# Fitting a helical minibinder to the ADAM10 disintegrin domain

How does a helix grip a surface made almost entirely of loops? Loops present a patchwork of charges, nonpolar side chains and exposed backbone, and every polar group that a binder covers must be compensated for the water it loses. That is our problem on the disintegrin domain of human ADAM10 (disintegrin and metalloproteinase domain-containing protein 10).

Here is the target: QPICGNGMVEQGEECDCGYSDQCKDECCFDANQPEGRKCKLKPGKQCSPSQGPCCTAQCAFKSKSEKCRDDSDCAREGICNGFTALCPASDPKPN

And here is our starting minibinder, 64 residues long: SAAFQRFSPKNRADILQLMREARQALILKRNAPGGSRMARINRQVRRDLLAQIARDFARLVARQ

The predicted pose of the binder on its target:
């Protein structure tokens, strides 16, 4: 059975913003909601910020050019693709 | 954990970032907008990101 509120994606879950006292996004039903609703996107929403940094607080995907991962030793910065909430994989840095 | 504390402060920050991205990738399970083509693309994005996270973690461990 799915464990909504633990931050792990399981069968039947779409998003996970935690319980009602922790959930600040208006895109995802929190873990206090009934079984048929909790950890699902609210009607009419494309995504939830809990799904990734490429979703706005207005439950819509960020534009294709938005930065979602800072440059680091391991990877170049990440850029949203305009159609997923996840920050896509970056190219590895050269040695 | 004790293994986590052995990493430098910089490496600990990198590990925490990798864990956050892995958590987000594991949370995302449904329905890119746009039907089956978008669903395939979403699965590929998730797969590629998880592979990147695994490689980055392996590199951090090797730097220890």

Every structure and outcome here is computed, and none is measured. Each round mutates the incumbent, the best design so far, and is judged against it. Mutations always refer to the binder.

## Round 1: p.Leu26Val and p.Asp48Leu

We begin with p.Leu26Val in helix 2 and p.Asp48Leu in helix 3. Predicted binding is reduced. Leu26 has no steady partner, and Asp48 only grazes the target's Ala89, yet the mutant cannot be placed reliably. The contacts don't explain this, and we keep the starting design.

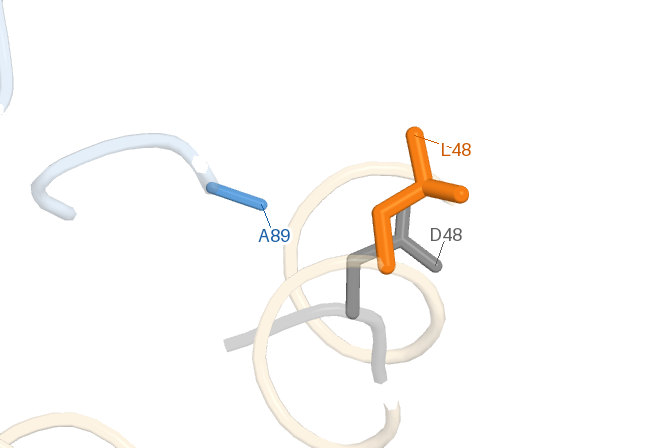
The p.Asp48Leu site with target Ala89, showing the old side chain in gray, the new one in orange and the target in blue. These views use one predicted model apiece and draw its polar contacts as dashes; only those that persist from model to model count as bonds in the text.

## Round 2: p.Lys29His and p.Met38Gln

Next come p.Lys29His in helix 2 and p.Met38Gln in helix 3, which leave predicted binding essentially unchanged. Where lysine skims the surface, His29 lies against target Val9, Glu10 and Gln11, hydrogen bonding to the backbone of Val9 and Gln11. Gln38 trades methionine's packing against target Phe83 for a bond to its backbone.

Elsewhere, contacts both appear and vanish, with the binder's Arg63 losing its salt bridge to target Asp73. Perhaps these changes cancel. Neither mutation is kept.

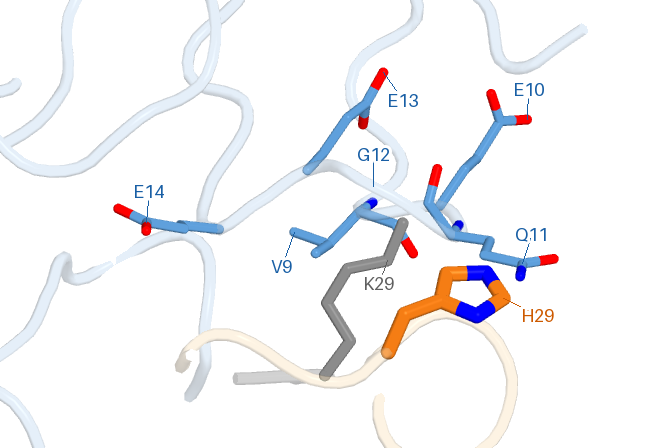
The p.Lys29His mutation beside the target stretch from Val9 to Glu14.

## Round 3: p.Ala25Val and p.Leu60Gln

With p.Ala25Val in helix 2 and p.Leu60Gln in helix 3, predicted affinity is lower. In the incumbent, Ala25 rests on target Leu86 and Leu60 on target Cys74; the mutant's placement is uncertain. Branched valine may crowd the first contact, or polar glutamine may spoil the second. We cannot separate the two, and both are dropped.

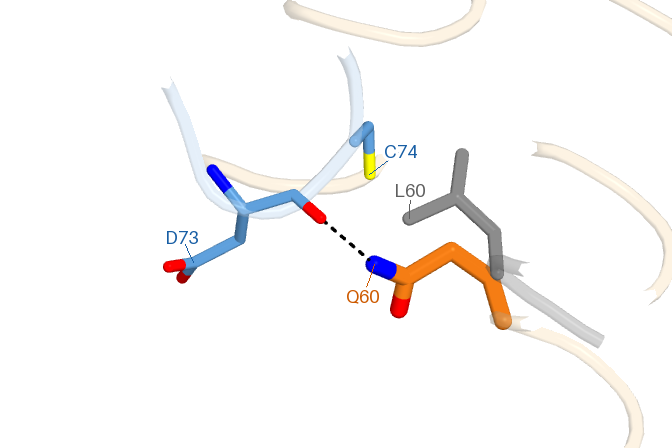
The p.Leu60Gln site with target Asp73 and Cys74, the old binder overlaid on the new pose.

## Round 4: p.Leu28Tyr

A single mutation in helix 2, p.Leu28Tyr, brings a predicted gain. Leucine sits against the target's Gln51 and Leu86. Tyrosine keeps both partners, reaches target Ala85 and hydrogen bonds to its backbone. A longer side chain with a polar tip plausibly suits this mixed patch, even though the binder's Arg63 loses its salt bridge to target Asp73. This becomes the incumbent.

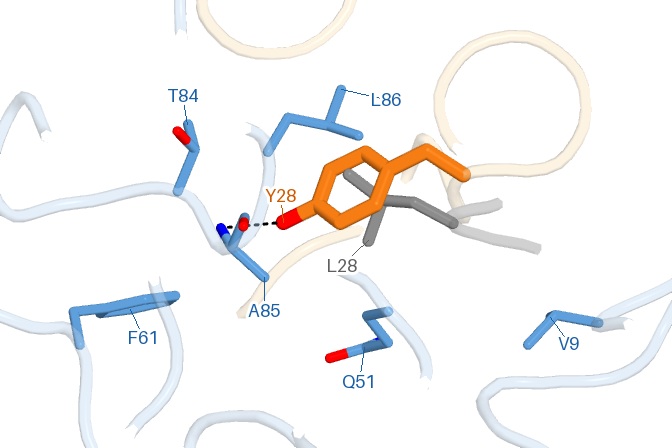
The p.Leu28Tyr mutation among target residues including Gln51, Ala85 and Leu86.

## Round 5: p.Lys29Tyr and p.Arg63His

The design carrying p.Lys29Tyr in helix 2 and p.Arg63His in helix 3 is inferior by the score. Lys29 only brushes target Glu14, whereas tyrosine covers target Val9 and Gly12 through Glu14, adding backbone hydrogen bonds. But His63 gives up arginine's faint contacts around target Asp73, and the binder's Tyr28 lets go of target Ala85. New contacts may therefore come at a neighbor's expense. The incumbent stays.

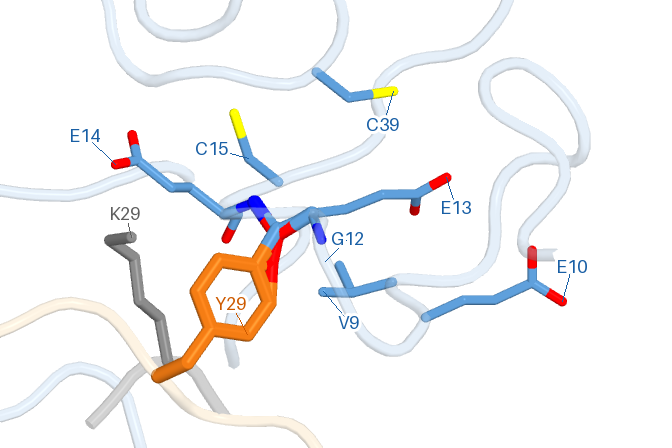
The p.Lys29Tyr mutation with nearby target residues, including Val9, Gly12, Glu13 and Glu14.

## Round 6: p.Asn11Leu

Now take p.Asn11Leu, in helix 2. It is a predicted loss, and we leave it behind. Neither side chain holds steady contact with the target, so the effect is presumably indirect. Several contacts rearrange, and the binder's neighboring Lys10 loses its salt bridge to target Asp73, but no clear cause emerges.

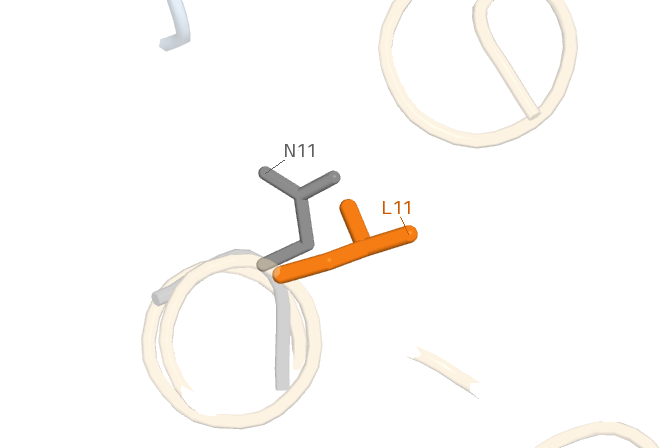
The p.Asn11Leu site, with the old binder overlaid on the new pose and no target residue near enough to draw.

## Round 7: p.Ile27Tyr and p.Arg59Ala

Pairing p.Ile27Tyr in helix 2 with p.Arg59Ala in helix 3 leaves predicted affinity about level. Tyrosine extends isoleucine's contact with target Val9 to Glu10 and Gln11, while alanine cannot make arginine's hydrogen bond to the backbone of target Cys74. One change may offset the other. We carry neither forward.

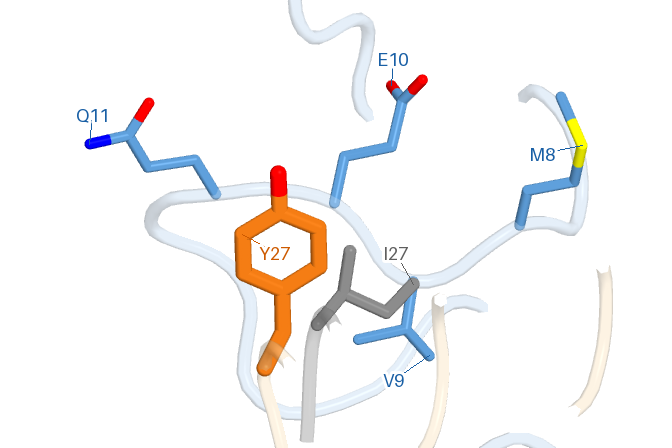
The p.Ile27Tyr mutation beside target Met8, Val9, Glu10 and Gln11.

## Round 8: p.Ile41Tyr and p.Asn42Leu

Here two neighbors in helix 3 change, p.Ile41Tyr and p.Asn42Leu, and predicted binding is greatly improved. Tyr41, like isoleucine, leans on target Phe83, but now one aromatic ring meets another. Position 42 stays in light contact, moving from target Phe83 and Thr84 to Thr84 and Leu86.

The whole binder also shifts. Its Asn11 now hydrogen bonds to target Asp73, which loses the binder's Lys10, and its Leu18 settles against target Arg69. Better nonpolar packing may drive this, though we cannot credit either mutation alone. Both enter the incumbent.

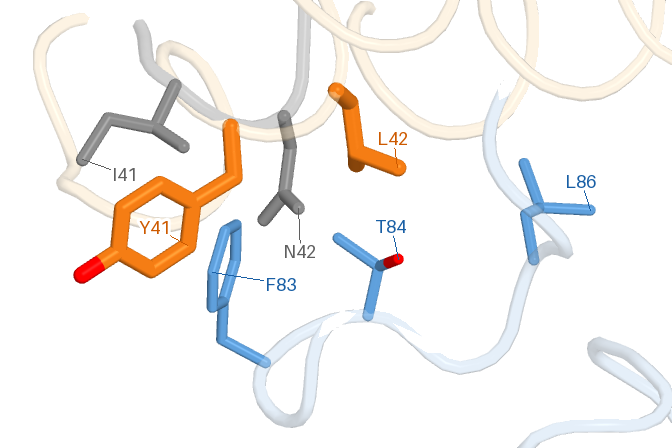
The p.Ile41Tyr and p.Asn42Leu mutations with target Phe83, Thr84 and Leu86.

## Round 9: p.Leu18Asp

With p.Leu18Asp in helix 2, predicted affinity is far lower. Leu18 lies against target Arg69, so you might expect aspartate to form a salt bridge. Instead, no dependable arrangement emerges. Arginine also has a hydrocarbon stem, which leucine can probably cover and a short, charged side chain cannot. We keep leucine.

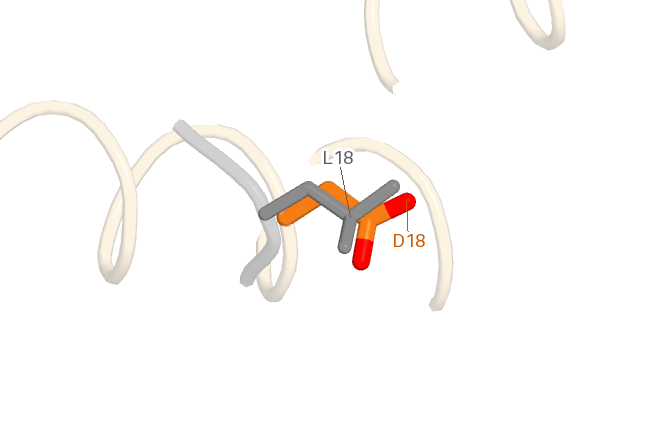
The p.Leu18Asp site, with the old binder superimposed on the new pose and no target residue within drawing range.

## Round 10: p.Arg30Tyr and p.Leu49Tyr

Introducing p.Arg30Tyr in helix 2 and p.Leu49Tyr in helix 3 produces a large predicted loss. Arg30 normally meets target Gln11, and Leu49 meets target Ala89. With both tyrosines, we can no longer tell where the binder sits. A ring may be too bulky at position 49, though position 30 could equally be responsible. The incumbent stands.

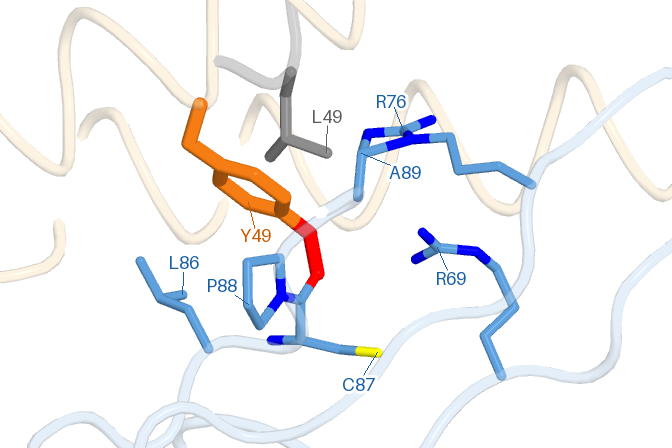
The p.Leu49Tyr mutation with target Arg69, Arg76 and Leu86 through Ala89.

## Round 11: p.Asn31His

After p.Asn31His in helix 2, predicted binding is effectively unchanged. Asparagine hydrogen bonds to the target backbone at Glu10, Gly12 and Glu13. Histidine retains the Gly12 and Glu13 bonds, and nearby binder residues form new ones. Either polar side chain seems to serve this loop, and asparagine stays.

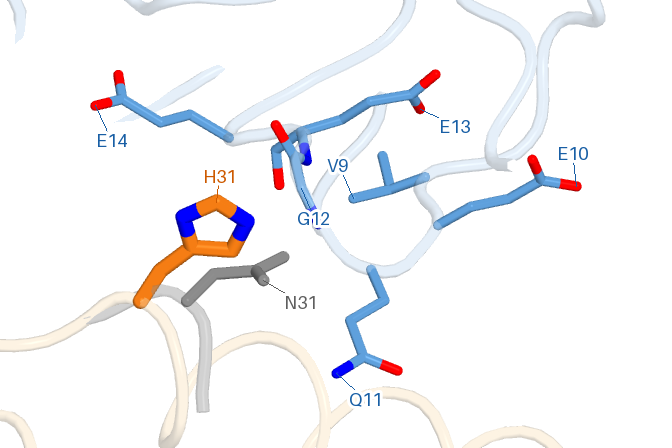
The p.Asn31His mutation alongside target residues Val9 through Glu14.

## Round 12: p.Tyr41Ile and p.Arg59Glu

The reversion p.Tyr41Ile together with p.Arg59Glu, both in helix 3, is far inferior by the score. We remove the ring that meets target Phe83, along with an arginine that bonds to the target backbone at Cys74, Lys93 and Pro94. The resulting complex is too uncertain to read. From this round alone, either removal could be the cause, and neither is kept.

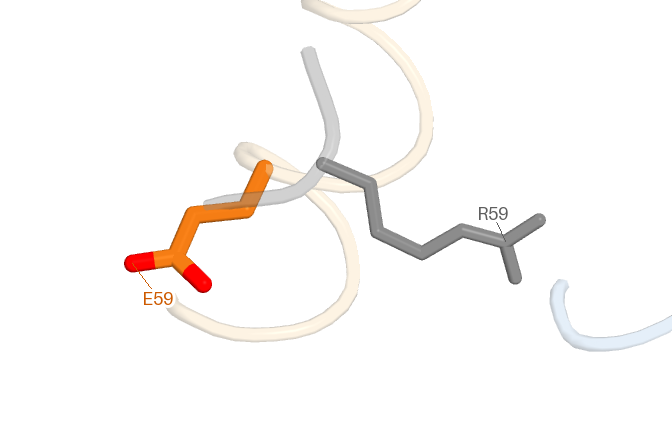
The p.Arg59Glu site, with the old binder overlaid on the new pose and no target residue close enough to appear.

## Round 13: p.Tyr28Leu and p.Arg59Glu

Now p.Arg59Glu comes with a different reversion, p.Tyr28Leu in helix 2. Predicted affinity is higher, and both join the incumbent. Leu28 keeps target Gln51 and Leu86 but gives up tyrosine's Val9 contact and its bond to the Gln51 backbone. The binder's Ile27 and Gln24, respectively, take over those roles. Glu59 rests against target Cys74 without arginine's hydrogen bonds.

Tyrosine's earlier advantage may have depended on the pose before round 8, though we cannot apportion this gain. And since Glu59 is tolerated here, losing Tyr41 becomes the likelier explanation for round 12.

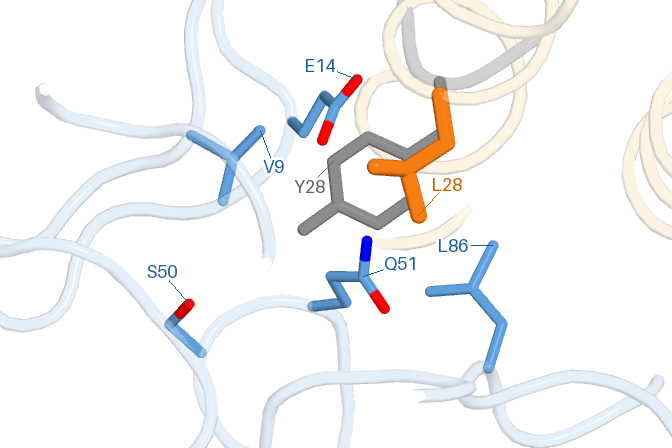
The p.Tyr28Leu mutation with target Val9, Glu14, Ser50, Gln51 and Leu86.

## Round 14: p.Leu49Glu

With p.Leu49Glu in helix 3, predicted binding is sharply reduced. Leucine sits against target Ala89, while the glutamate variant finds no convincing fit. Alanine's methyl group offers nothing to a carboxylate, so burying a charge here is probably costly. Together with round 10, this suggests a preference for a medium-sized nonpolar side chain. Leucine stays.

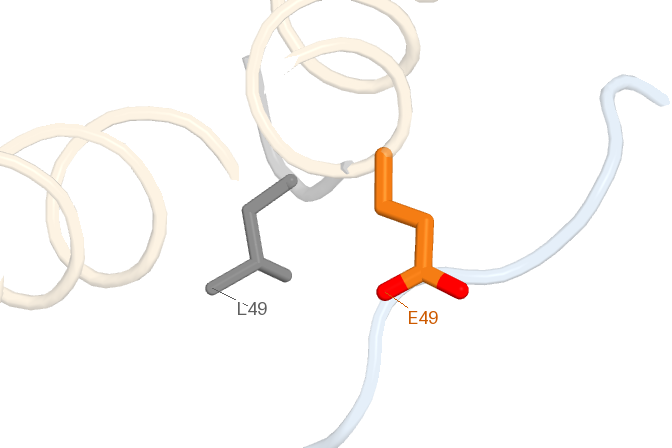
The p.Leu49Glu site, with the old binder superimposed on the new pose and no target residue near enough to show.

## What this target wants

The best design overall comes from round 13. It carries p.Ile41Tyr, p.Asn42Leu and p.Arg59Glu, and its predicted affinity is far higher than the starting design's, with a confidently modelled interface.

Here is its sequence: SAAFQRFSPKNRADILQLMREARQALILKRNAPGGSRMARYLRQVRRDLLAQIARDFAELVARQ

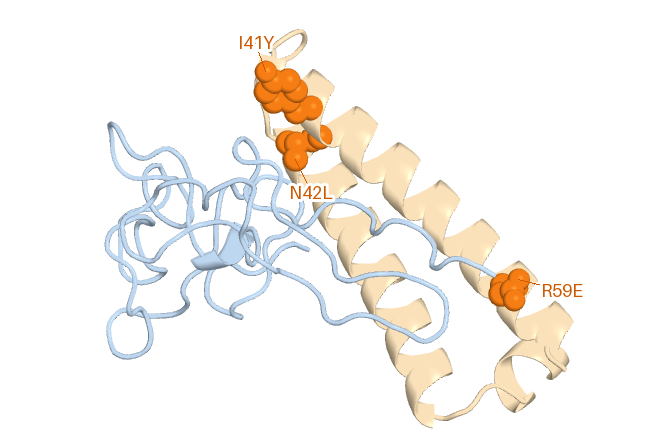
The whole final complex, with the target in pale blue, the binder in pale orange and side chains that differ from the start as orange spheres.

The predictions favor nonpolar anchors on both contacting helices: leucine at binder position 18 against target Arg69, leucine at 49 against target Ala89, and probably an aromatic ring at 41 against target Phe83, accompanied by leucine at 42. Position 28 covers target Gln51 and Leu86, and its choice between leucine and tyrosine appears to depend on context. The binder's Asp56, Glu59 and Leu60 gather around target Cys74.

Polar side chains complete the modelled interface. The binder's Glu21 pairs with target Arg69 and its Asn11 with target Asp73, while its Gln24, Asn31, Gln52 and Arg55 hydrogen bond to target backbone.

As for what to avoid, the predictions argue against acidic residues at binder positions 18 and 49 and, less certainly, against extra bulk at 49 or losing the ring at 41. Added contacts at 27 and 29 bring no predicted gain in the combinations tried, so what the predictions favor is keeping the anchors matched to their partners.